# Reading a minibinder's interface with a PhzF family protein

The target is a bacterial PhzF family phenazine biosynthesis protein.

Target sequence: MRYYHVDVFAYEPMTGNGLTVVFPDEQLDPALMLKITREFKQFETIFVFPELSGVYPVRIFTVEEELEFAGHPMLGAAAVIHSVYTERDMTADILLDTDGRIIMLKSVKTEAGFTVTMNQGQADFICSLNSDDYLEILQASNLKPEDLHPDYPVEVVSTGLPYMLLPVINAIDKIRICRPDFEVLLAVFGAKFAYFFDPETLECRTWDNLGVVEDVATGSAAGPLCAYLVKHGFDSADEDIEIRQGRFIGRASSITGEVNGQTNDVSISGGVTFFSEGEISVLE

Starting binder sequence: MKLISRRVIGGEKDKKDNNKNDRKAGIVKLYYEDGKLMARLQVFSRKPELLEEEIYEAKDKDEAKSLAREIFKKYGLDPDVKIIPARPT

The predicted pose of the binder on its target:
């Protein structure tokens, strides 16, 4: 089986979020796909199966589970498909089928590799929190009320996964999830995860709900943040919004968001750079 | 399915109050124990205090969702249960 190791949300090699893209010739046992994912030890592995009528079936795994959908694996897979099958085209529309859902990705060749764009649809604005609502969440994040930006509301927004957006000022480096019940603190407001951002720099951070694993670049949170910024007039529709993440774990990343001013659809774009490729010797 | 344990801590008031000052959260976690799929189903108050916990051996993800739907409905929670990734993506 052919494989590619790419970096997503990256405009330079060895930055951004690493991804393994695997091209099986036929269906694989899910247990084998999980073992392959664990062998490569990237945050995700995406398996791209043979094309069916212009659509590539995909399956996405972490070291723990299969995902029905994930943002950066889709972007990386689209760039690899563009590179391998239609490289001479400056642009390509790539159709992926993930768990019966067809997603279109637009891939554009660049000097450094590829830039891929995915439309996430319209954002859902779930909840706005007041100071009484978020005080305990701040404490569970190693933050104080004075660490929040006074002009930016705390809100729960989703383009698929609901994120609590926490605007911090001069505090991005001290955030630490320090309560085992952090997930519950978020869930009562309809959020699954927290996304912390500095409004001046748009530098962002997020972790699992135990604070053990910091994510490198979070496309599922960047979409909600861009929708939030445009809704409140902090940024403009139809303009690129650059989000920065991953510095604290040595994987600097850049996520570009845009909100369509007519439809309010949110799109996320990122660079994809190629690192290595090879063959997997495992059969079956 | 097989019920492994159940704890009920909440009272009648917790089941009847649906206003925004009494928001509740339902949480479903799937994990493997001794080769068996386990489902831990929890309902919390806004404080947050555990109101009810059930642990089942479930056949699959769909059975776990069905079990969660029943407990969530009891507390006025959205019965459309989604299993969400363990980490941000």
């Amino acid at each position: 089986m052919r494989y590619y190791h790419v970096d997503v949300f990256a405009y330079e090699p060895m930055t951004g979020n690493g991804l393994t893209v695997v091209f099986p010739d036929e269906q694989l046992d899910p247990a084998l796909m999980l073992k392959i994912t664990r062998e490569f030890k990237q945050f995700e592995t995406i398996f791209v199966f043979p094309e069916l009528s212009g659509v590539y079936p995909v399956r996405i795994f972490t070291v723990e589970e299969e995902l029905e959908f994930a943002g950066h694996p889709m972007l990386g897979a689209a760039a690899v498909i563009h590179s391998v099958y239609t490289e001479r085209d400056m642009t390509a529309d790539i159709l992926l089928d993930t768990d019966g859902r067809i997603i279109m990705l637009k891939s554009v060749k660049t000097e450094a590799g590829f830039t891929v764009t995915m439309n996430q649809g319209q954002a859902d604005f779930i909840c706005s929190l007041n100071s009484d609502d978020y005080l305990e969440i701040l404490q569970a994040s190693n933050l104080k009320p004075e660490d929040l930006h006074p002009d930016y509301p705390v809100e729960v927004v989703s383009t698929g996964l609901p994120y609590m957006l926490l605007p911090v000022i001069n505090a991005i480096d001290k955030i630490r999830i320090c309560r085992p019940d952090f997930e519950v603190l978020l869930a009562v407001f309809g959020a699954k995860f927290a996304y912390f951002f500095d409004p001046e720099t748009l530098e962002c951070r997020t972790w699992d709900n135990l604070g053990v694993v910091e994510d490198v670049a979070t496309g599922s949170a960047a979409g909600p943040l861009c929708a939030y910024l445009v809704k409140h007039g902090f940024d403009s529709a139809d303009e690129d919004i650059e989000i920065r993440q991953g510095r604290f774990i040595g994987r600097a990343s850049s996520i570009t968001g845009e909100v369509n001013g007519q439809t309010n659809d949110v799109s996320i774009s990122g660079g994809v750079t190629f690192f290595s490729e090879g063959e997997i010797s495992v059969l079956e | 399915m097989k019920l492994i344990s159940r704890r009920v801590i909440g009272g009648e008031k917790d089941k009847k109050d649906n206003n925004k000052n009494d928001r509740k959260a339902g949480i479903v976690k799937l994990y493997y124990e001794d080769g068996k799929l386990m489902a831990r189903l929890q309902v919390f108050s806004r404080k947050p205090e555990l109101l009810e916990e059930e642990i089942y051996e479930a056949k699959d993800k769909d059975e776990a969702k069905s079990l969660a739907r029943e407990i969530f409905k009891k507390y006025g929670l959205d019965p459309d249960v989604k299993i969400i990734p363990a980490r941000p993506t």

All structures here are computer models, and every effect on binding is predicted from them rather than measured.

## Mutant 1

The binder's loop residue R46 forms a salt bridge with target D133 and rests on target F189, while its I83 has no steady partner. What happens with R to H at position 46 and I to K at position 83?

The pair is expected to help, and this mutant becomes the reference, the design to beat. H46 only grazes target V188, and K83 target E65 and E66. The binder shifts, however, bringing its K20 to target D133 and its R87 to target D208, while its P85 leaves target L67. Any benefit may lie in that repositioning.

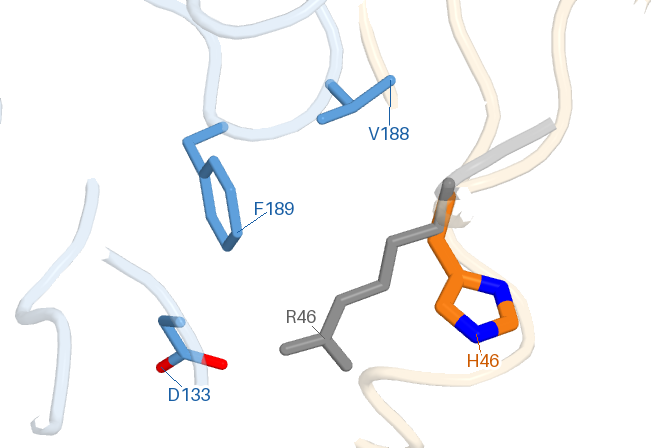
R to H at position 46, with the old side chain gray, the new one orange, and target D133, V188 and F189 blue. Dashes in these pictures mark polar contacts in a single prediction; the discussion ignores those that don't recur across predictions.

## Mutant 2

On the binder's third strand, S45 just brushes target V188. How does S to L at position 45 fare?

It is expected to hurt, so the reference stands. Leucine finds no steady contact, and binder K20 loses its bridge to target D133. Perhaps the larger side chain disturbs how the strand sits.

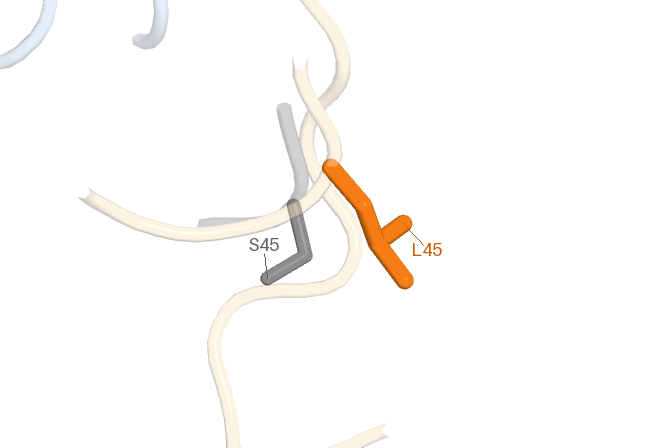
S to L at position 45, with no target residue near enough to draw.

## Mutant 3

Binder K29, on the second strand, pairs with target E183, and P88, in the binder's tail, nestles among target Y163, F193, T206 and W207. What follows from K to N at position 29 with P to S at position 88?

This is expected to hurt badly, and neither mutation is kept. N29 loses the salt bridge. S88 retains target Y163 and F193 and hydrogen-bonds to target D215, but gives up the other two partners. Either the missing charge or the reduced packing could be responsible.

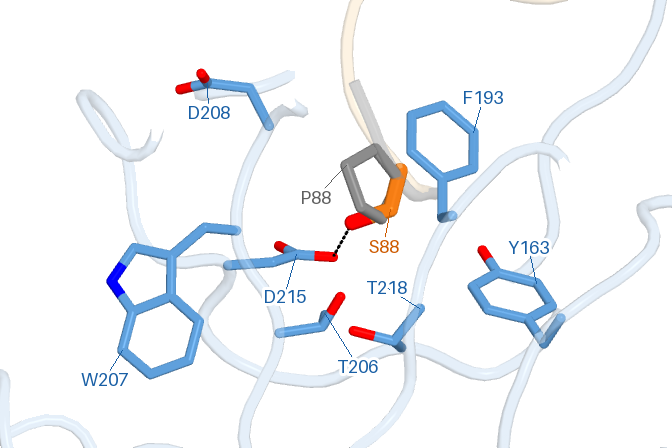
P to S at position 88, among target Y163, F193, T206, W207 and D215.

## Mutant 4

In an early binder loop, G10 has no steady contact and E12 skims target G190 and K192. Do G to Y at position 10 and E to M at position 12 matter?

The prediction hardly moves, and the reference stays. Y10 hydrogen-bonds to target E183 and lies against target K192, while M12 meets target G190. These gains may only offset the cost of ordering a flexible loop.

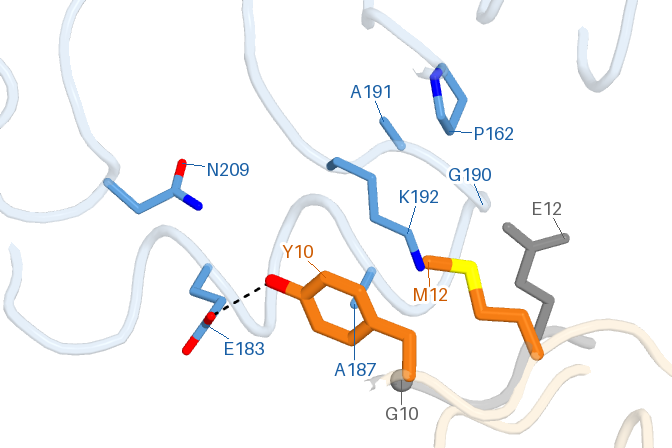
G to Y at position 10 and E to M at position 12, near target E183, G190 and K192.

## Mutant 5

The binder's loop residue P48 sits on target V184 and L185, and its A86 makes a backbone hydrogen bond to target E65. What about P to Q at position 48 with A to V at position 86?

Together they are expected to hurt, and both are dropped. V86 keeps the hydrogen bond and the tail gains some packing, but Q48 loses target V184. A flexible, polar glutamine plausibly suits this nonpolar helix surface less than proline, though the two mutations are not separated.

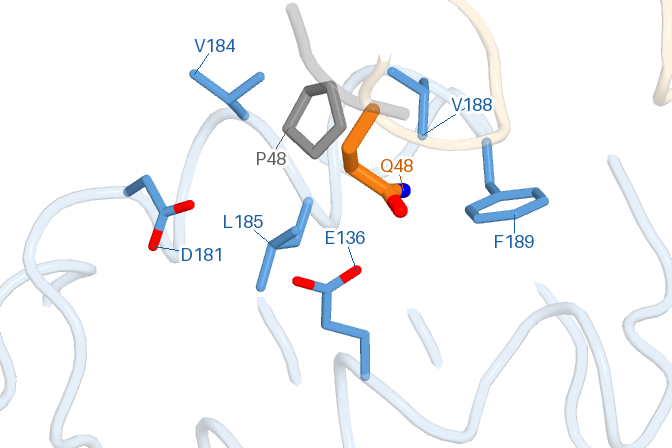
P to Q at position 48, beside target D181, V184 and L185.

## Mutant 6

In the binder's tail, I84 leans on target K192. What does I to Y at position 84 do?

Tyrosine is expected to help, and it joins the reference. It keeps target K192 and also reaches target L161 and P162, although binder R87 leaves target D208. This mutation comes alone and so earns the credit, probably because its broad ring spans nonpolar surface that isoleucine cannot reach.

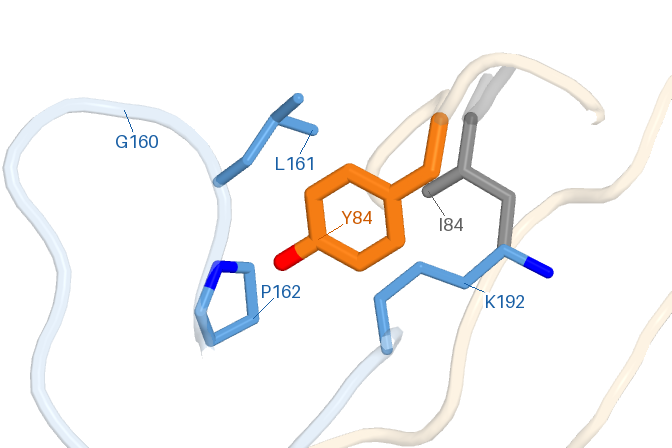
I to Y at position 84, with target L161, P162 and K192.

## Mutant 7

Binder A86 holds target E65 through a backbone hydrogen bond. Does A to I at position 86 change anything?

Predicted binding is about the same, so alanine stays. Isoleucine preserves the bond and adds packing against target E65. The backbone seems to do the work here, which also points suspicion toward Q48 in mutant 5.

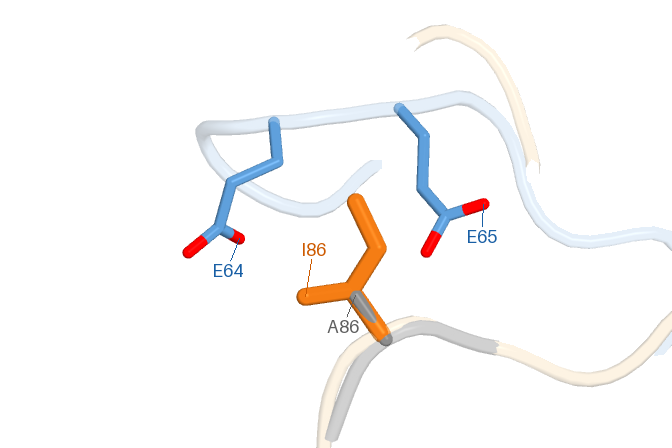
A to I at position 86, next to target E64 and E65.

## Mutant 8

The binder's loop residue K13 has no steady partner, while its P85 lies against target L161. Where do K to F at position 13 and P to I at position 85 lead?

They are expected to hurt a great deal and are discarded. F13 touches target I126 and I85 adds target F193, but binder Y84 comes away from target L161 and P162. Proline's rigid backbone may position the neighboring tyrosine, although F13 could share the blame.

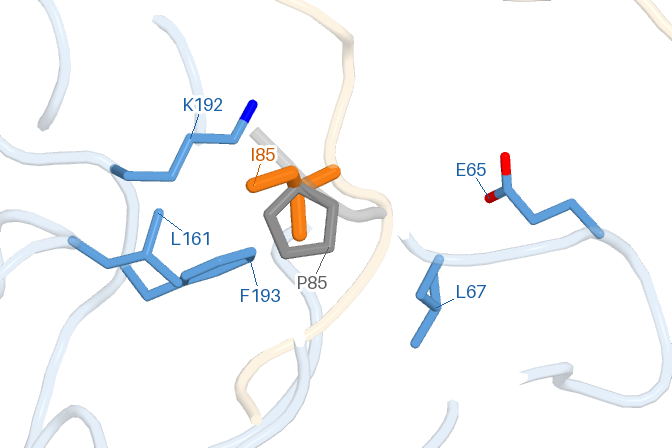
P to I at position 85, near target L67, L161, K192 and F193.

## Mutant 9

On the binder's first strand, V8 touches target K192, while binder P48 covers target V184 and L185. What comes of V to K at position 8 with P to M at position 48?

The reference holds, as this combination is expected to hurt. K8 loses its contact, possibly repelled by the target lysine. M48 keeps both partners and adds target V188, yet lacks proline's stiffness, so either mutation could carry the cost.

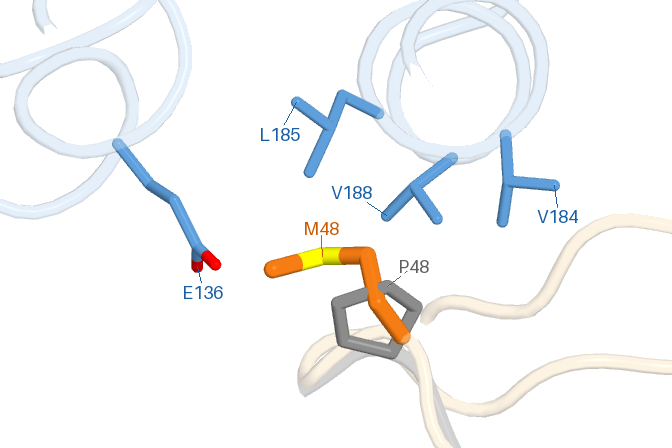
P to M at position 48, with target V184, L185 and V188.

## Mutant 10

In the current reference, binder H46 grazes target V188 and binder K83 bridges to target E68. What if H to R at position 46 and K to I at position 83 restore the starting residues?

The reversal is expected to help, and it becomes the reference. R46 regains target D133 and rests on target V188. I83 has no steady contact, but binder K61 takes over target E68, so both acids have partners, which may be the advantage. The opposite swap is favored in mutant 1, before Y84 is present, and the contacts do not fully explain the difference.

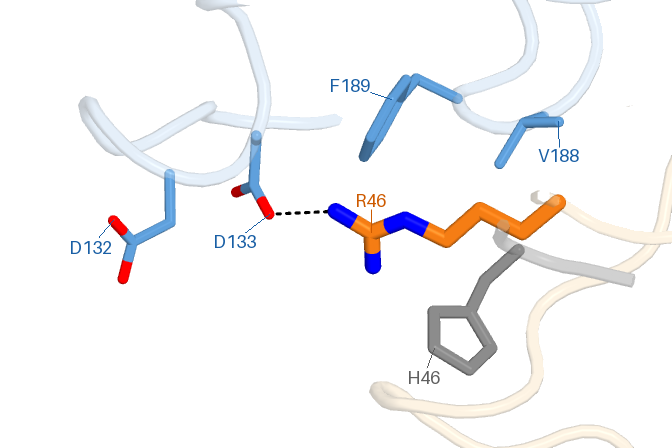
H to R at position 46, near target D133, V188 and F189.

## Mutant 11

Binder R46 now engages target D133 and V188, and binder P88 occupies the target's aromatic pocket. How do R to K at position 46 and P to L at position 88 compare?

They are expected to hurt, and neither carries forward. K46 keeps target V188 but loses the bridge, while L88 keeps all of proline's partners and adds target D215. Lysine's shorter reach or a looser tail might account for the result.

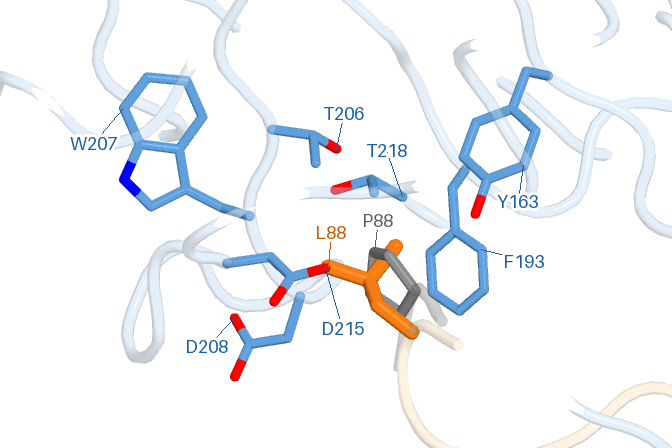
P to L at position 88, among target Y163, F193, W207 and D215.

## Mutant 12

Binder K29 pairs with target E183, and F44, on the binder's third strand, covers target V184. What is the effect of K to N at position 29 with F to N at position 44?

This mutant is expected to hurt severely and is set aside. N44 still meets target V184, but N29 scarcely reaches target E183, and new salt bridges elsewhere do not compensate. The loss shared with mutant 3 implicates K29 without isolating it.

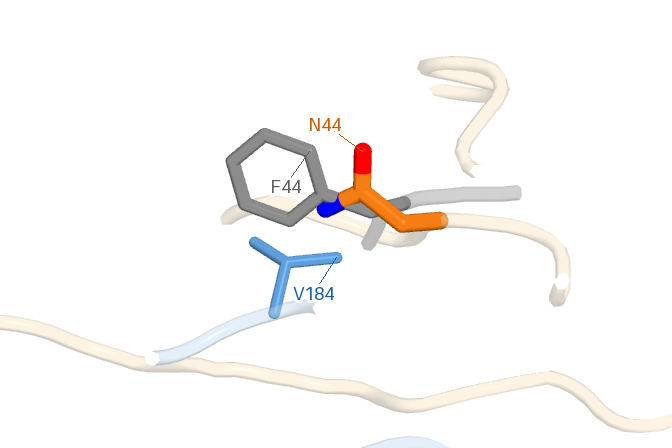
F to N at position 44, beside target V184.

## Mutant 13

Binder P85 rests on target L67 and L161, while binder K29 still bridges to target E183. What should we expect from K to V at position 29 with P to I at position 85?

The pair is expected to hurt greatly, leaving the reference unchanged. The binder cannot be placed reliably, so there are no new contacts to read. Both positions have figured in large setbacks, and two supports may be failing together.

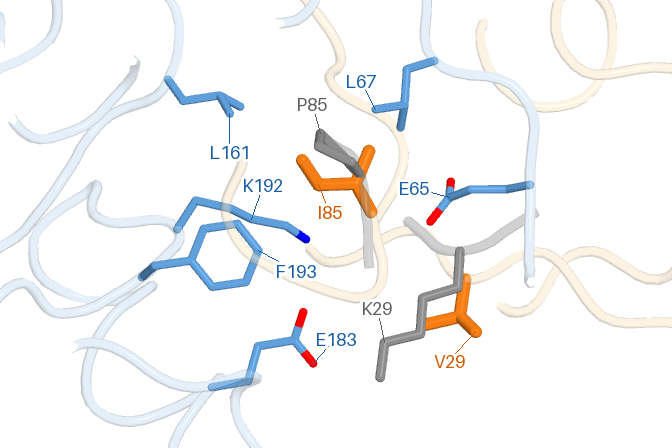
K to V at position 29 and P to I at position 85, with target L67, L161 and E183.

## Mutant 14

Binder K20 currently has no steady partner, and A25, on the binder's second strand, fits against target A187 and V188. What do K to M at position 20 and A to G at position 25 bring?

Little difference is expected, and neither is adopted. M20 stays free, and G25 only brushes alanine's partners. That methyl group appears dispensable, unless the two mutations cancel.

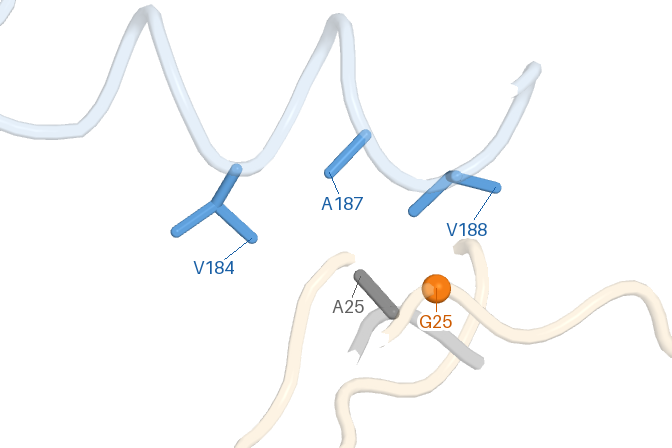
A to G at position 25, facing target V184, A187 and V188.

## Mutant 15

In the binder's tail, R87 forms a salt bridge with target E64. What happens when R to E at position 87 reverses the charge?

It is expected neither to help nor to hurt, so arginine remains. E87 sits near the like charges of target E64 and D208, and binder P88 loses target Y163. Meanwhile binder T89 gains packing with target A70 and a hydrogen bond to target S220, which may compensate.

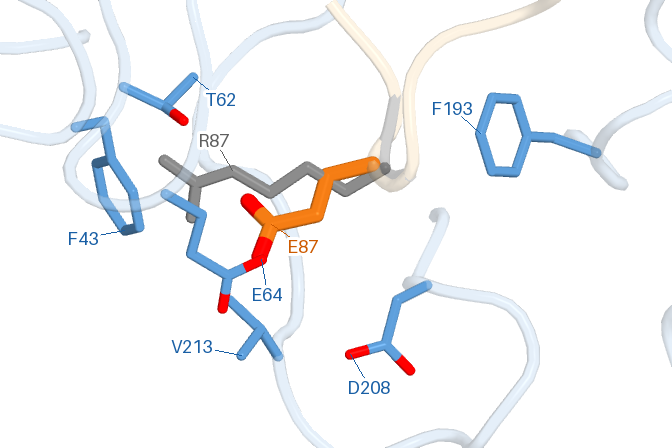
R to E at position 87, near target E64, D208 and V213.

## Mutant 16

Binder F44 lies over target V184. Does F to H at position 44 alter the picture?

Predicted binding stays level, and the reference is retained. Histidine keeps the same contact, suggesting that a smaller, more polar ring can serve here.

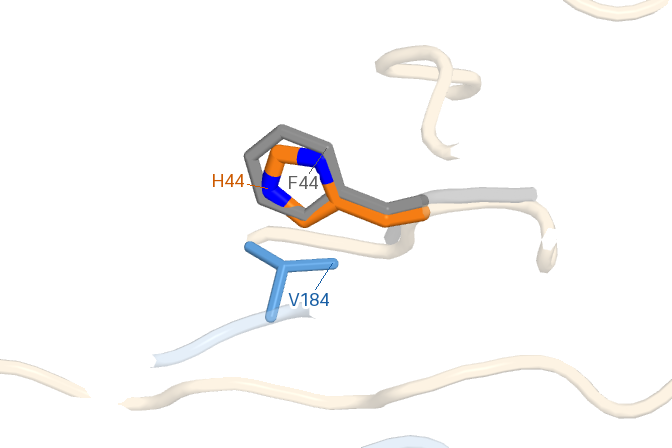
F to H at position 44, beside target V184.

## What does this target want from a binder?

The best design is mutant 10, which is predicted to bind far better than the start and differs from it only by I to Y at position 84.

Final binder sequence: MKLISRRVIGGEKDKKDNNKNDRKAGIVKLYYEDGKLMARLQVFSRKPELLEEEIYEAKDKDEAKSLAREIFKKYGLDPDVKIYPARPT

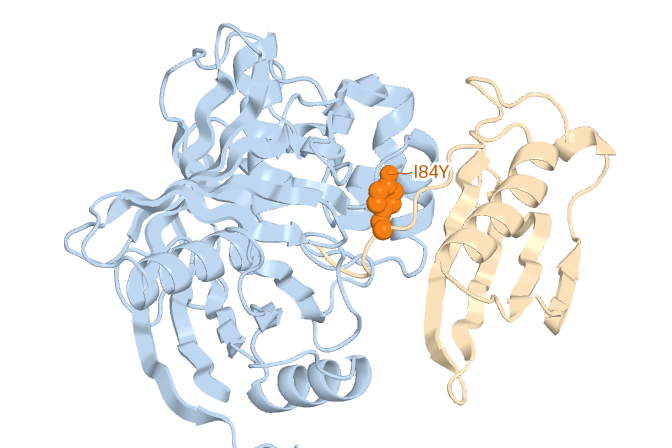
The final complex, with the target pale blue, the binder pale orange, and the side chain changed from the start, Y84, as orange spheres.

The predictions favor a binder that engages two regions. In the tail, they favor tyrosine at position 84, spanning target L161, P162 and K192, and this is the clearest single result. They also favor proline at position 85, against target L67 and L161, and at position 88, in the pocket of target Y163, F193, T206 and W207.

Along the target helix carrying E183 to V188, the predictions favor lysine at binder position 29 for target E183 and proline at position 48 for target V184 and L185. With Y84 present, they favor arginine at position 46, reaching target D133. The evidence for these charges and all three prolines comes from paired mutations, so it is less certain.

Binder positions 10, 12, 20, 25, 86 and 87 tolerate some change, and position 44 accepts histidine. The predictions argue against leucine at position 45, against replacing the interface prolines, and against removing the charge at position 29. Extra contacts alone do not ensure better predicted binding.